Biochemist: The target is a bacterial methylated-DNA--protein-cysteine methyltransferase, a DNA repair protein. Where does our 74-residue minibinder sit on it?

Target: MRVVGDSERVDRVDLPKSAGCRPDPSWKEARGKPPAALGEARRQLTEYFAGSRRAFDLPLAAGGTPFQQRVWDALRRIPYGETISYGELARRIGKPTASRAVGAANGRNPIAIVVPCHRVIGADGTLIGYGGGLPVKEALLALERRAAQR

Starting binder: MSELEKEFEFFKKIVKEGNISKSKREVVEAFLELFSDEEESESGSDDGNPYYAIYVRQPPSEAAVEALEEILRR

Backbone model:
């Protein structure tokens, strides 16, 4: 898993098999003490996978269109261990007829896990798609479901 | 080796040698990859460059073991 950004903000969280996730050759790989925002992201992600963190408190700088940013902001409000449909997400952003466009924006989320696009599923309970692959989406949902039952 | 590390080695063995469905194998493999041991980062310089990347591997956890057990149970 890769975290990209600077000392002030997190720009990306990339899963190992994310589509289109090629390293940018201009990125520097930090050794030892990371830039402050990336170190904090690492700490919070470790807590998330330990089952002790249910919400992230990180400074984010997700690039995107105003529509994409509205979708990603709505994703951040989906509670840990819960899922909603693409149609419900479209309703939450005031665009109830835009489920396909909302799905496309959800799939373009640059900050995996922290912006919880894995929490959006088909109305019939099918996973539909995920930028990190459906196996990872299923795994993240299983983790959250088990931790939420504690 | 910690108890949690031993449990993760057991799941790696099940993926490699176990009689599980292809779909379960893919889910378990994908999950374990987030917890893989890795070599340390080879580069990185703080000379005022605004963009850095770090590679994060998670330590084994009880929550992850419980999730893996649930995946295999299905």
């Amino acid at each position: 898993m890769r975290v990209v950004g600077d000392s002030e903000r997190v720009d990306r969280v990339d899963l190992p098999k994310s589509a289109g996730c090629r390293p940018d050759p201009s990125w520097k790989e930090a050794r030892g003490k990371p830039p402050a925002a990336l170190g904090e992201a690492r700490r919070q992600l470790t807590e998330y996978f330990a089952g002790s963190r249910r919400a992230f408190d990180l400074p984010l700088a997700a690039g995107g269109t105003p529509f994409q940013q509205r979708v990603w902001d709505a994703l951040r409000r989906i509670p840990y261990g819960e899922t909603i449909s693409y149609g419900e997400l479209a309703r939450r952003i005031g665009k109830p007829t835009a489920s396909r466009a909302v799905g496309a924006a959800n799939g373009r989320n640059p900050i995996a896990i922290v912006v919880p696009c894995h929490r959006v599923i088909g109305a019939d309970g099918t996973l539909i798609g995920y930028g990190g692959g459906l196996p990872v989406k299923e795994a993240l949902l299983a983790l959250e479901r088990r931790a939420a039952q504690r | 080796m910690s108890e949690l590390e031993k449990e993760f080695e057991f799941f790696k063995k099940i993926v490699k040698e176990g009689n599980i469905s292809k779909s379960k194998r893919e889910v378990v493999e994908a999950f374990l990859e987030l917890f893989s041991d890795e070599e340390e980062s080879e580069s990185g310089s703080d000379d005022g460059n605004p963009y850095y990347a770090i590679y994060v591997r998670q330590p084994p956890s009880e929550a992850a073991v419980e999730a893996l057990e649930e995946i295999l149970r299905r």

Structural biologist: Its second and third helices lie against target helices around F49 and P135 to R146, while its strands pair with the target's N-terminal strand and the stretch around K28. All structures and outcomes here are computed, not measured, and real binding may differ.

Biochemist: How would you characterise the effect of A67->Y?

Structural biologist: Very unfavourable: predicted binding suffers badly. In the parent, our best design so far, A67 in the third helix nestles against target A142 and L143. The mutant cannot be placed reliably, suggesting that tyrosine is too bulky there.

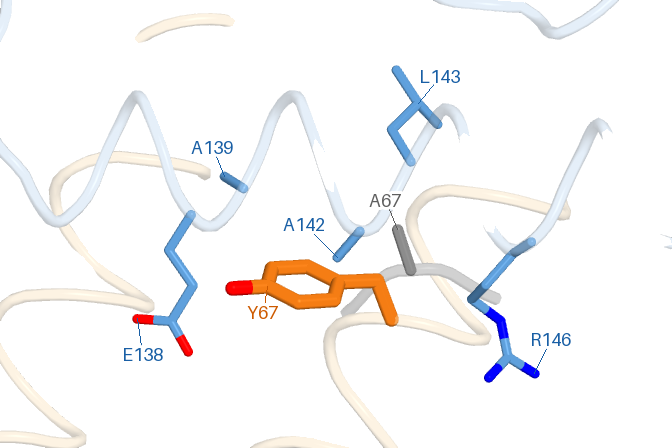
A67->Y near target A142 and L143, with the old side chain gray, the new one orange and target residues blue. Only one of the repeated predictions is pictured each time, with dashes for its possible hydrogen bonds; the text counts only contacts that most of the models share.

Biochemist: Does F35->L undermine what the parent does well?

Structural biologist: Yes, predicted binding weakens. This loop residue still meets target F49, but binder F31 loses F49 and binder E33 loses target P16. The ring may help seat its neighbours.

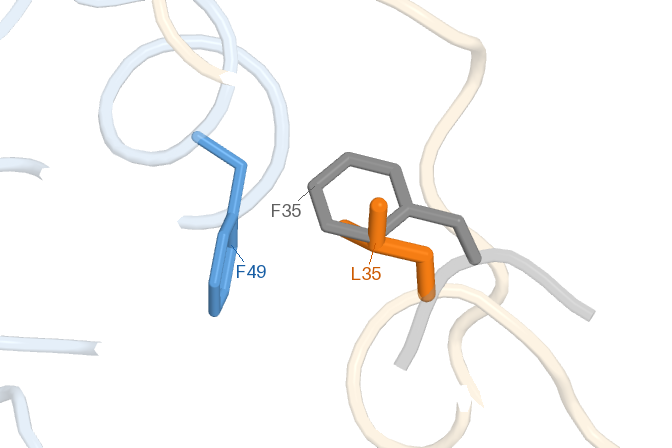
F35->L beside target F49.

Biochemist: Does S43->E hurt or help?

Structural biologist: Neither, by prediction. This first-strand position loses its backbone hydrogen bond to target R31 and only grazes W27 and R31, so that bond seems dispensable.

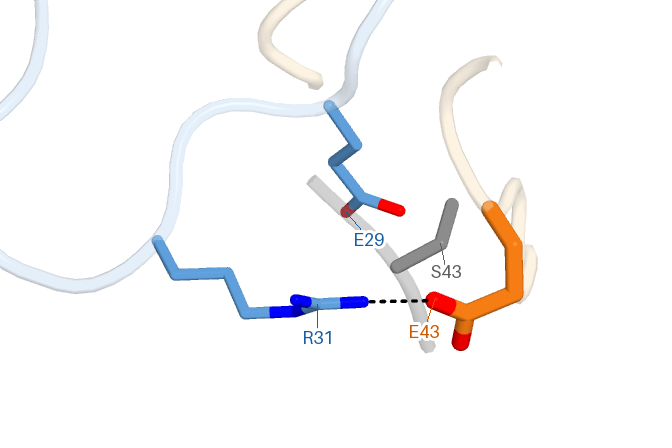
S43->E near target E29 and R31, with the old binder overlaid on the new pose.

Biochemist: Can I order Y52->F with A67->K without losing binding?

Structural biologist: No, expect a steep drop. Binder Y52 pairs with target G5 from the second strand, and A67 touches the target helix. The mutant has no dependable placement; lysine may crowd that helix, but neither edit is isolated.

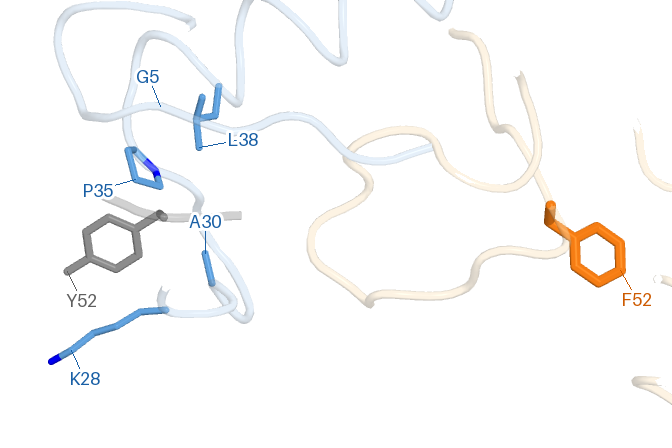
Y52->F near target G5, K28 and P35, with the mutant overlaid on the earlier pose.

Biochemist: What is the effect of D47->H with N49->A?

Structural biologist: Neutral: modelled binding is unaltered. Both loop residues leave target K28, sacrificing D47's salt bridge. Binder A49 settles against target S26 and W27, perhaps compensating.

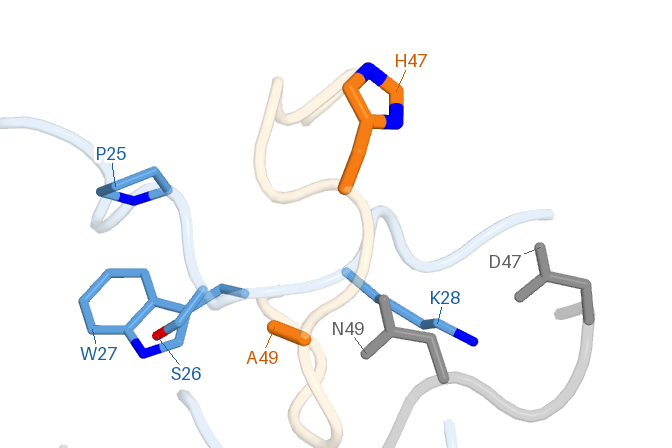
D47->H and N49->A near target P25 to K28, with the old binder overlaid on the new pose.

Biochemist: Does S43->Y with D47->E undermine the parent?

Structural biologist: No, predicted binding improves, and both carry forward. Position 43 trades its backbone bond for packing along target W27, K28 and E29, which suits a broad ring. Binder E47 makes no lasting contact, while D46 takes over the salt bridge to target K28. Either edit could be responsible.

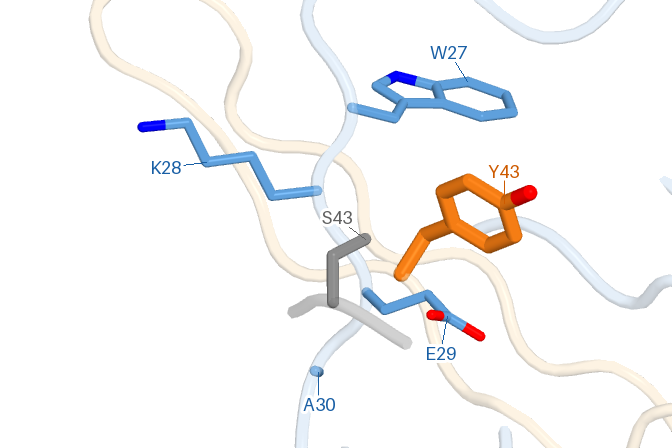
S43->Y near target W27, K28 and E29, with the old binder overlaid on the new pose.

Biochemist: Does V27->T hurt or help?

Structural biologist: It helps predicted binding and joins the parent. This second-helix position lets go of target P135 but keeps E138 and A139. Threonine is about valine's size and adds a hydrogen bond to E138, the likely benefit.

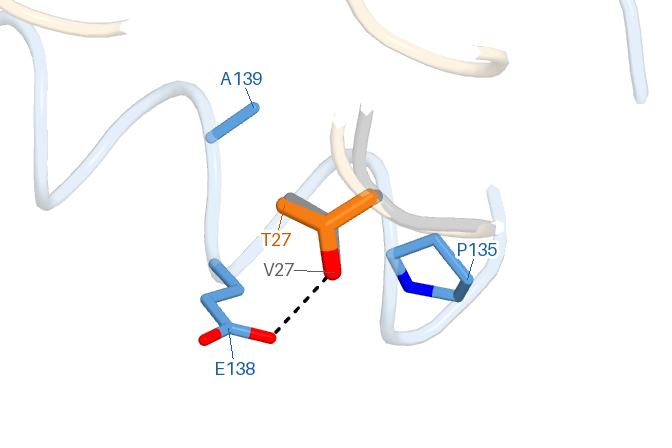
V27->T beside target P135, E138 and A139.

Biochemist: Can I safely order L34->F?

Structural biologist: Yes, binding is expected to improve, so it stays. On the second helix, leucine touches target P16 and F49. Phenylalanine also reaches M1, L15, I113 and V136, apparently filling a hydrophobic pocket more completely.

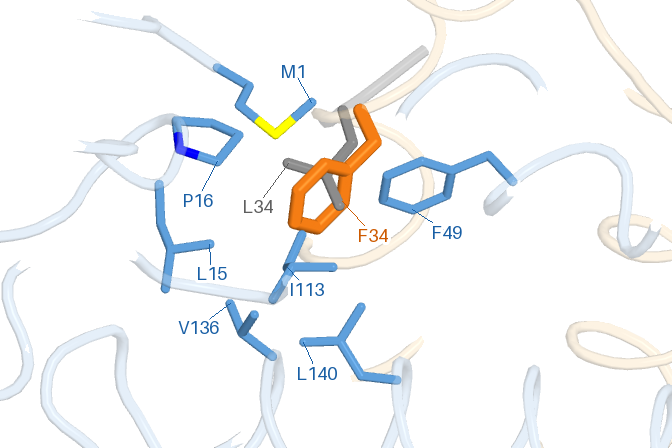
L34->F among target M1, L15, P16, F49, I113 and V136.

Biochemist: How would you characterise F34->Y?

Structural biologist: Neutral in the prediction, so F34 remains. Tyrosine keeps most of the pocket but loses target M1 and I113. Its hydroxyl brings no evident advantage.

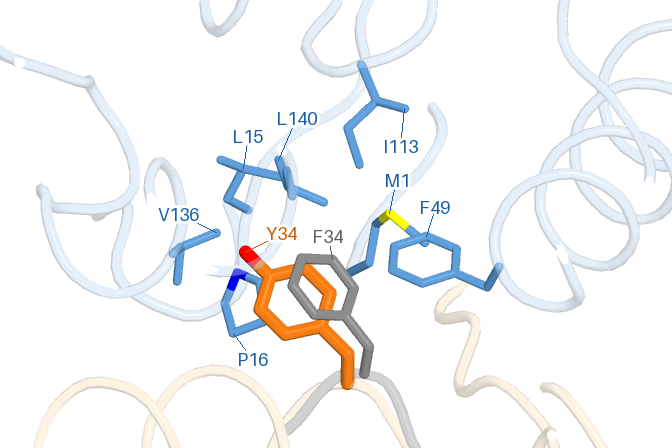
F34->Y among target M1, L15, P16, F49 and I113.

Biochemist: Does E47->A undermine the parent?

Structural biologist: No, predicted binding keeps pace. Neither residue holds on to the target from this loop, which probably explains the tolerance.

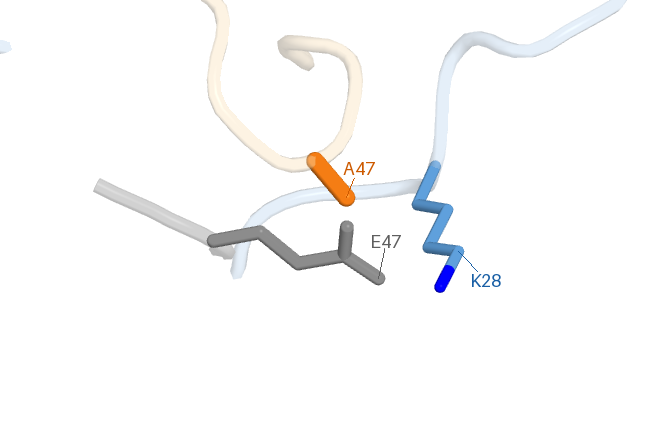
E47->A near target K28.

Biochemist: Do F35->Y, A64->G and E66->D together hurt or help?

Structural biologist: Neither, as modelled. Binder Y35 only brushes target F49, and position 64 stays marginal. The shorter D66 still touches target R146 but loses the salt bridge to R150. Gains elsewhere, including binder F34 against target L140, may offset that.

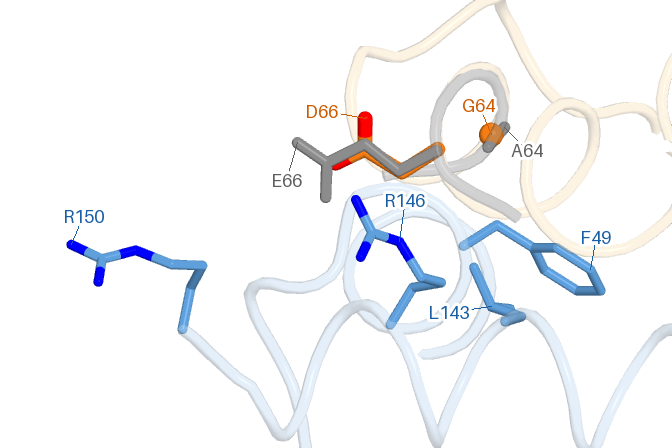
E66->D and A64->G near target F49, L143, R146 and R150.

Biochemist: Can I order G44->V, D46->Y and Y52->F together without worry?

Structural biologist: Yes, predicted binding holds steady. In the first strand, V44 swaps a backbone bond to target K28 for packing against W27 and K28, while binder Y46 meets target S26 and W27. Binder F52 keeps its backbone bond to target G5. Its tolerance here points to A67->K as the earlier problem.

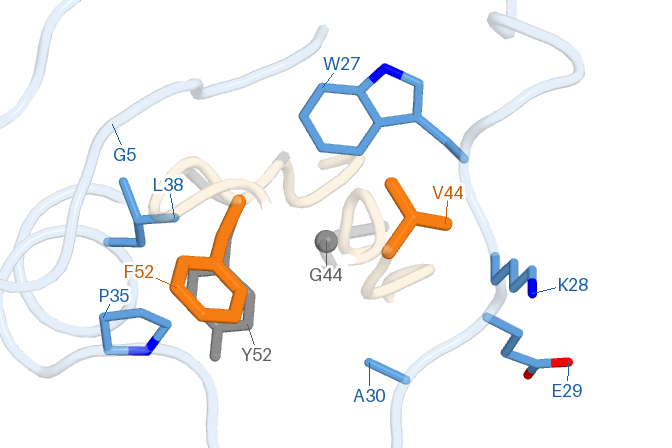
Y52->F and G44->V near target G5, W27, K28 and P35.

Biochemist: What is the effect of Y43->W?

Structural biologist: Neutral: computed binding is about the same. In this parent, Y43 only skims target K28 to A30, and the larger ring does little more.

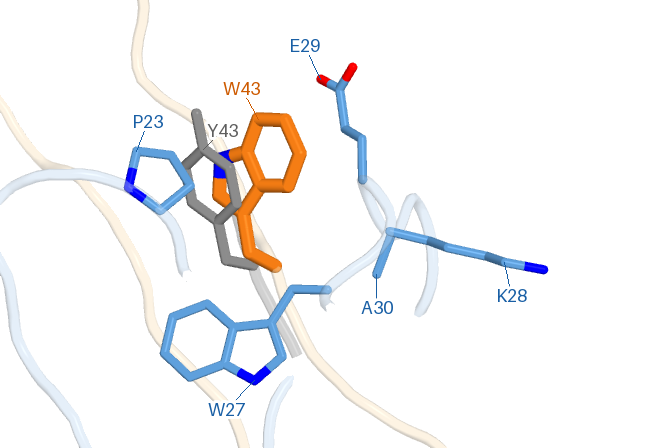
Y43->W near target W27 to A30.

Biochemist: Do F31->I, F34->W and Y43->R undermine the parent?

Structural biologist: Yes, predicted binding falls sharply. Binder I31 keeps target A139 but loses F49 and L143. Binder W34 leaves target M1, L15, I113 and V136 for A139 and L140, and R43 makes only glancing contact. Tryptophan may be too large for the pocket, though the blame cannot be separated.

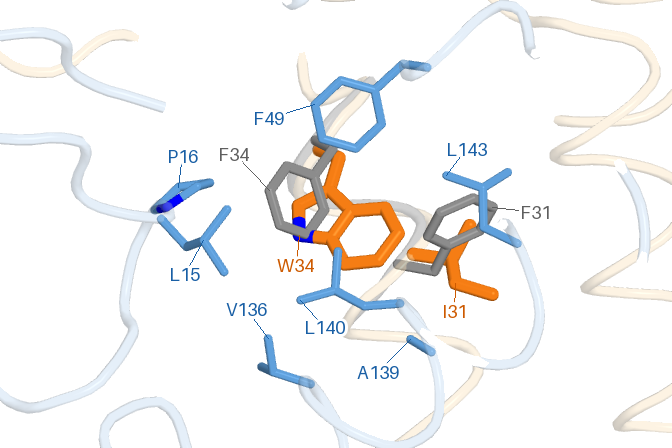
F34->W and F31->I near target P16, F49, A139 and L140.

Biochemist: Does E26->Y with A64->V hurt or help?

Structural biologist: It hurts predicted binding greatly. Position 26 still rests on target P135, and position 64 still grazes target F49 and L143. Some packing disappears elsewhere, but the contacts don't explain so large a drop.

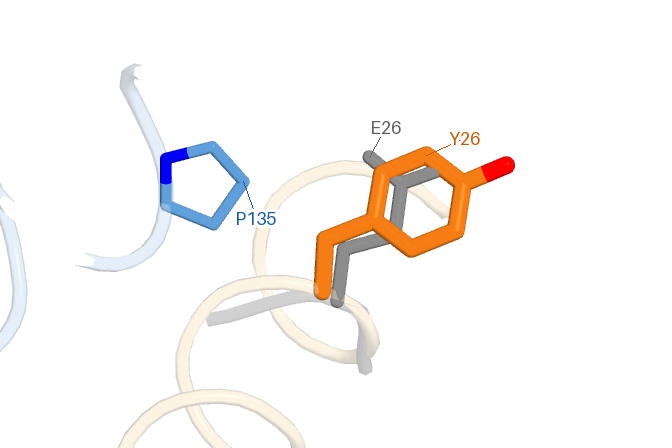
E26->Y beside target P135.

Biochemist: Can I safely order Y51->L, A64->E and R73->T together?

Structural biologist: No, expect much weaker binding. No trustworthy arrangement emerges, so the cause is uncertain. Binder Y51's loop packing against target G5 and D11 may matter, or a charge may be unwelcome beside target F49 and L143. Removing binder R73's positive charge near target R146 does not rescue the combination.

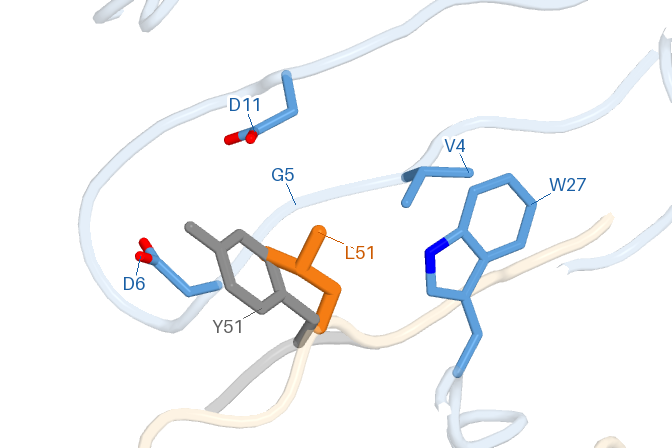
Y51->L near target V4, G5 and D11.

Biochemist: How would you characterise F31->L, E39->P and A63->V together?

Structural biologist: Favourable: predicted binding improves, and all three carry forward. On the third helix, A63 hardly reaches the target, whereas valine sits against target A50, L143, R146, A147 and R150. That plausibly helps, though no mutant isolates it. Loop position 39 stays out of steady contact. Binder L31 keeps only target A139, as I31 does, so position 31's lost contacts alone seem unlikely to explain that mutant's fall.

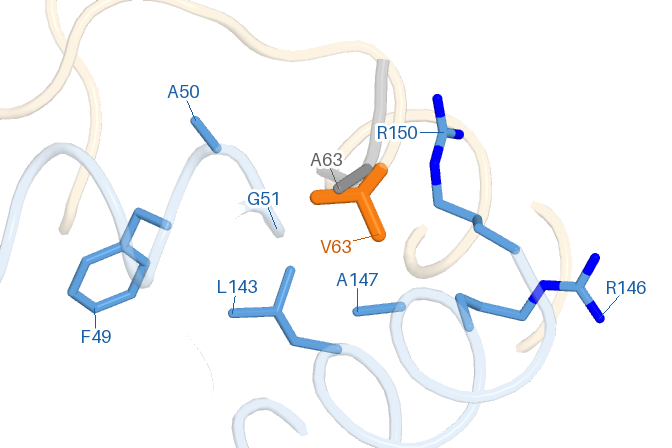
A63->V among target A50, L143, R146, A147 and R150.

Biochemist: Does Y43->A undermine this parent?

Structural biologist: Yes, modelled binding declines. Here Y43 lies along target A30 to P35 and hydrogen-bonds to the backbone of A30, R31 and K33. Alanine holds none of this, and binder S45 loses its pairing with target K28. Tyrosine seems to anchor the strand in this parent.

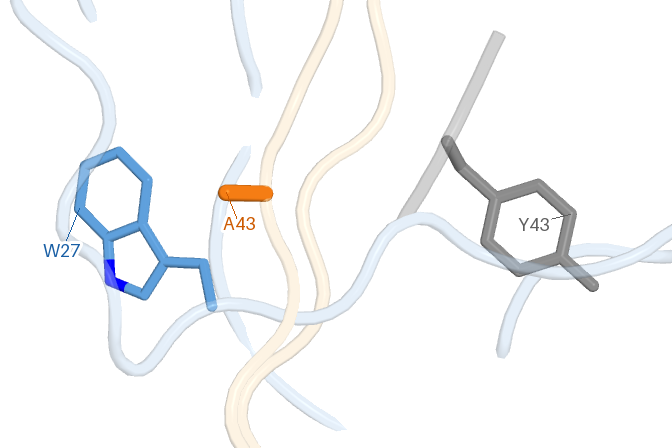
Y43->A near target W27, with the old binder overlaid on the new pose.

Biochemist: Which design is best overall?

Structural biologist: The one carrying V27->T, F31->L, L34->F, E39->P, S43->Y, D47->E and A63->V. It is predicted to bind far better than the start, with a confidently modelled interface.

Final binder: MSELEKEFEFFKKIVKEGNISKSKRETVEALLEFFSDEPESEYGSDEGNPYYAIYVRQPPSEVAVEALEEILRR

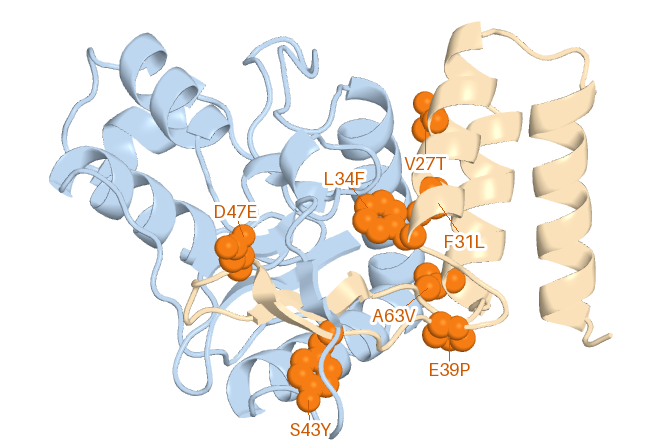
The final complex, with the target pale blue, the binder pale orange and side chains that differ from the start as orange spheres.

Biochemist: So what does this target want from a binder?

Structural biologist: The predictions favour phenylalanine at 34 in the pocket around target P16 and F49, an aromatic neighbour at 35, and threonine at 27 to bond with target E138. They favour an aromatic at 43, with binder Y52, I54 and V56 pairing through their backbones with the target's first strand. On the third helix they favour alanine at 67 and probably valine at 63, while acidic E66 and E70 face target R145, R146 and R150. Position 47 is permissive.

They argue against bulk at 67, leucine at 35 and alanine at 43. Tryptophan at 34, tyrosine at 26, leucine at 51 and larger residues at 64 also deserve caution, though that evidence comes only from combined edits.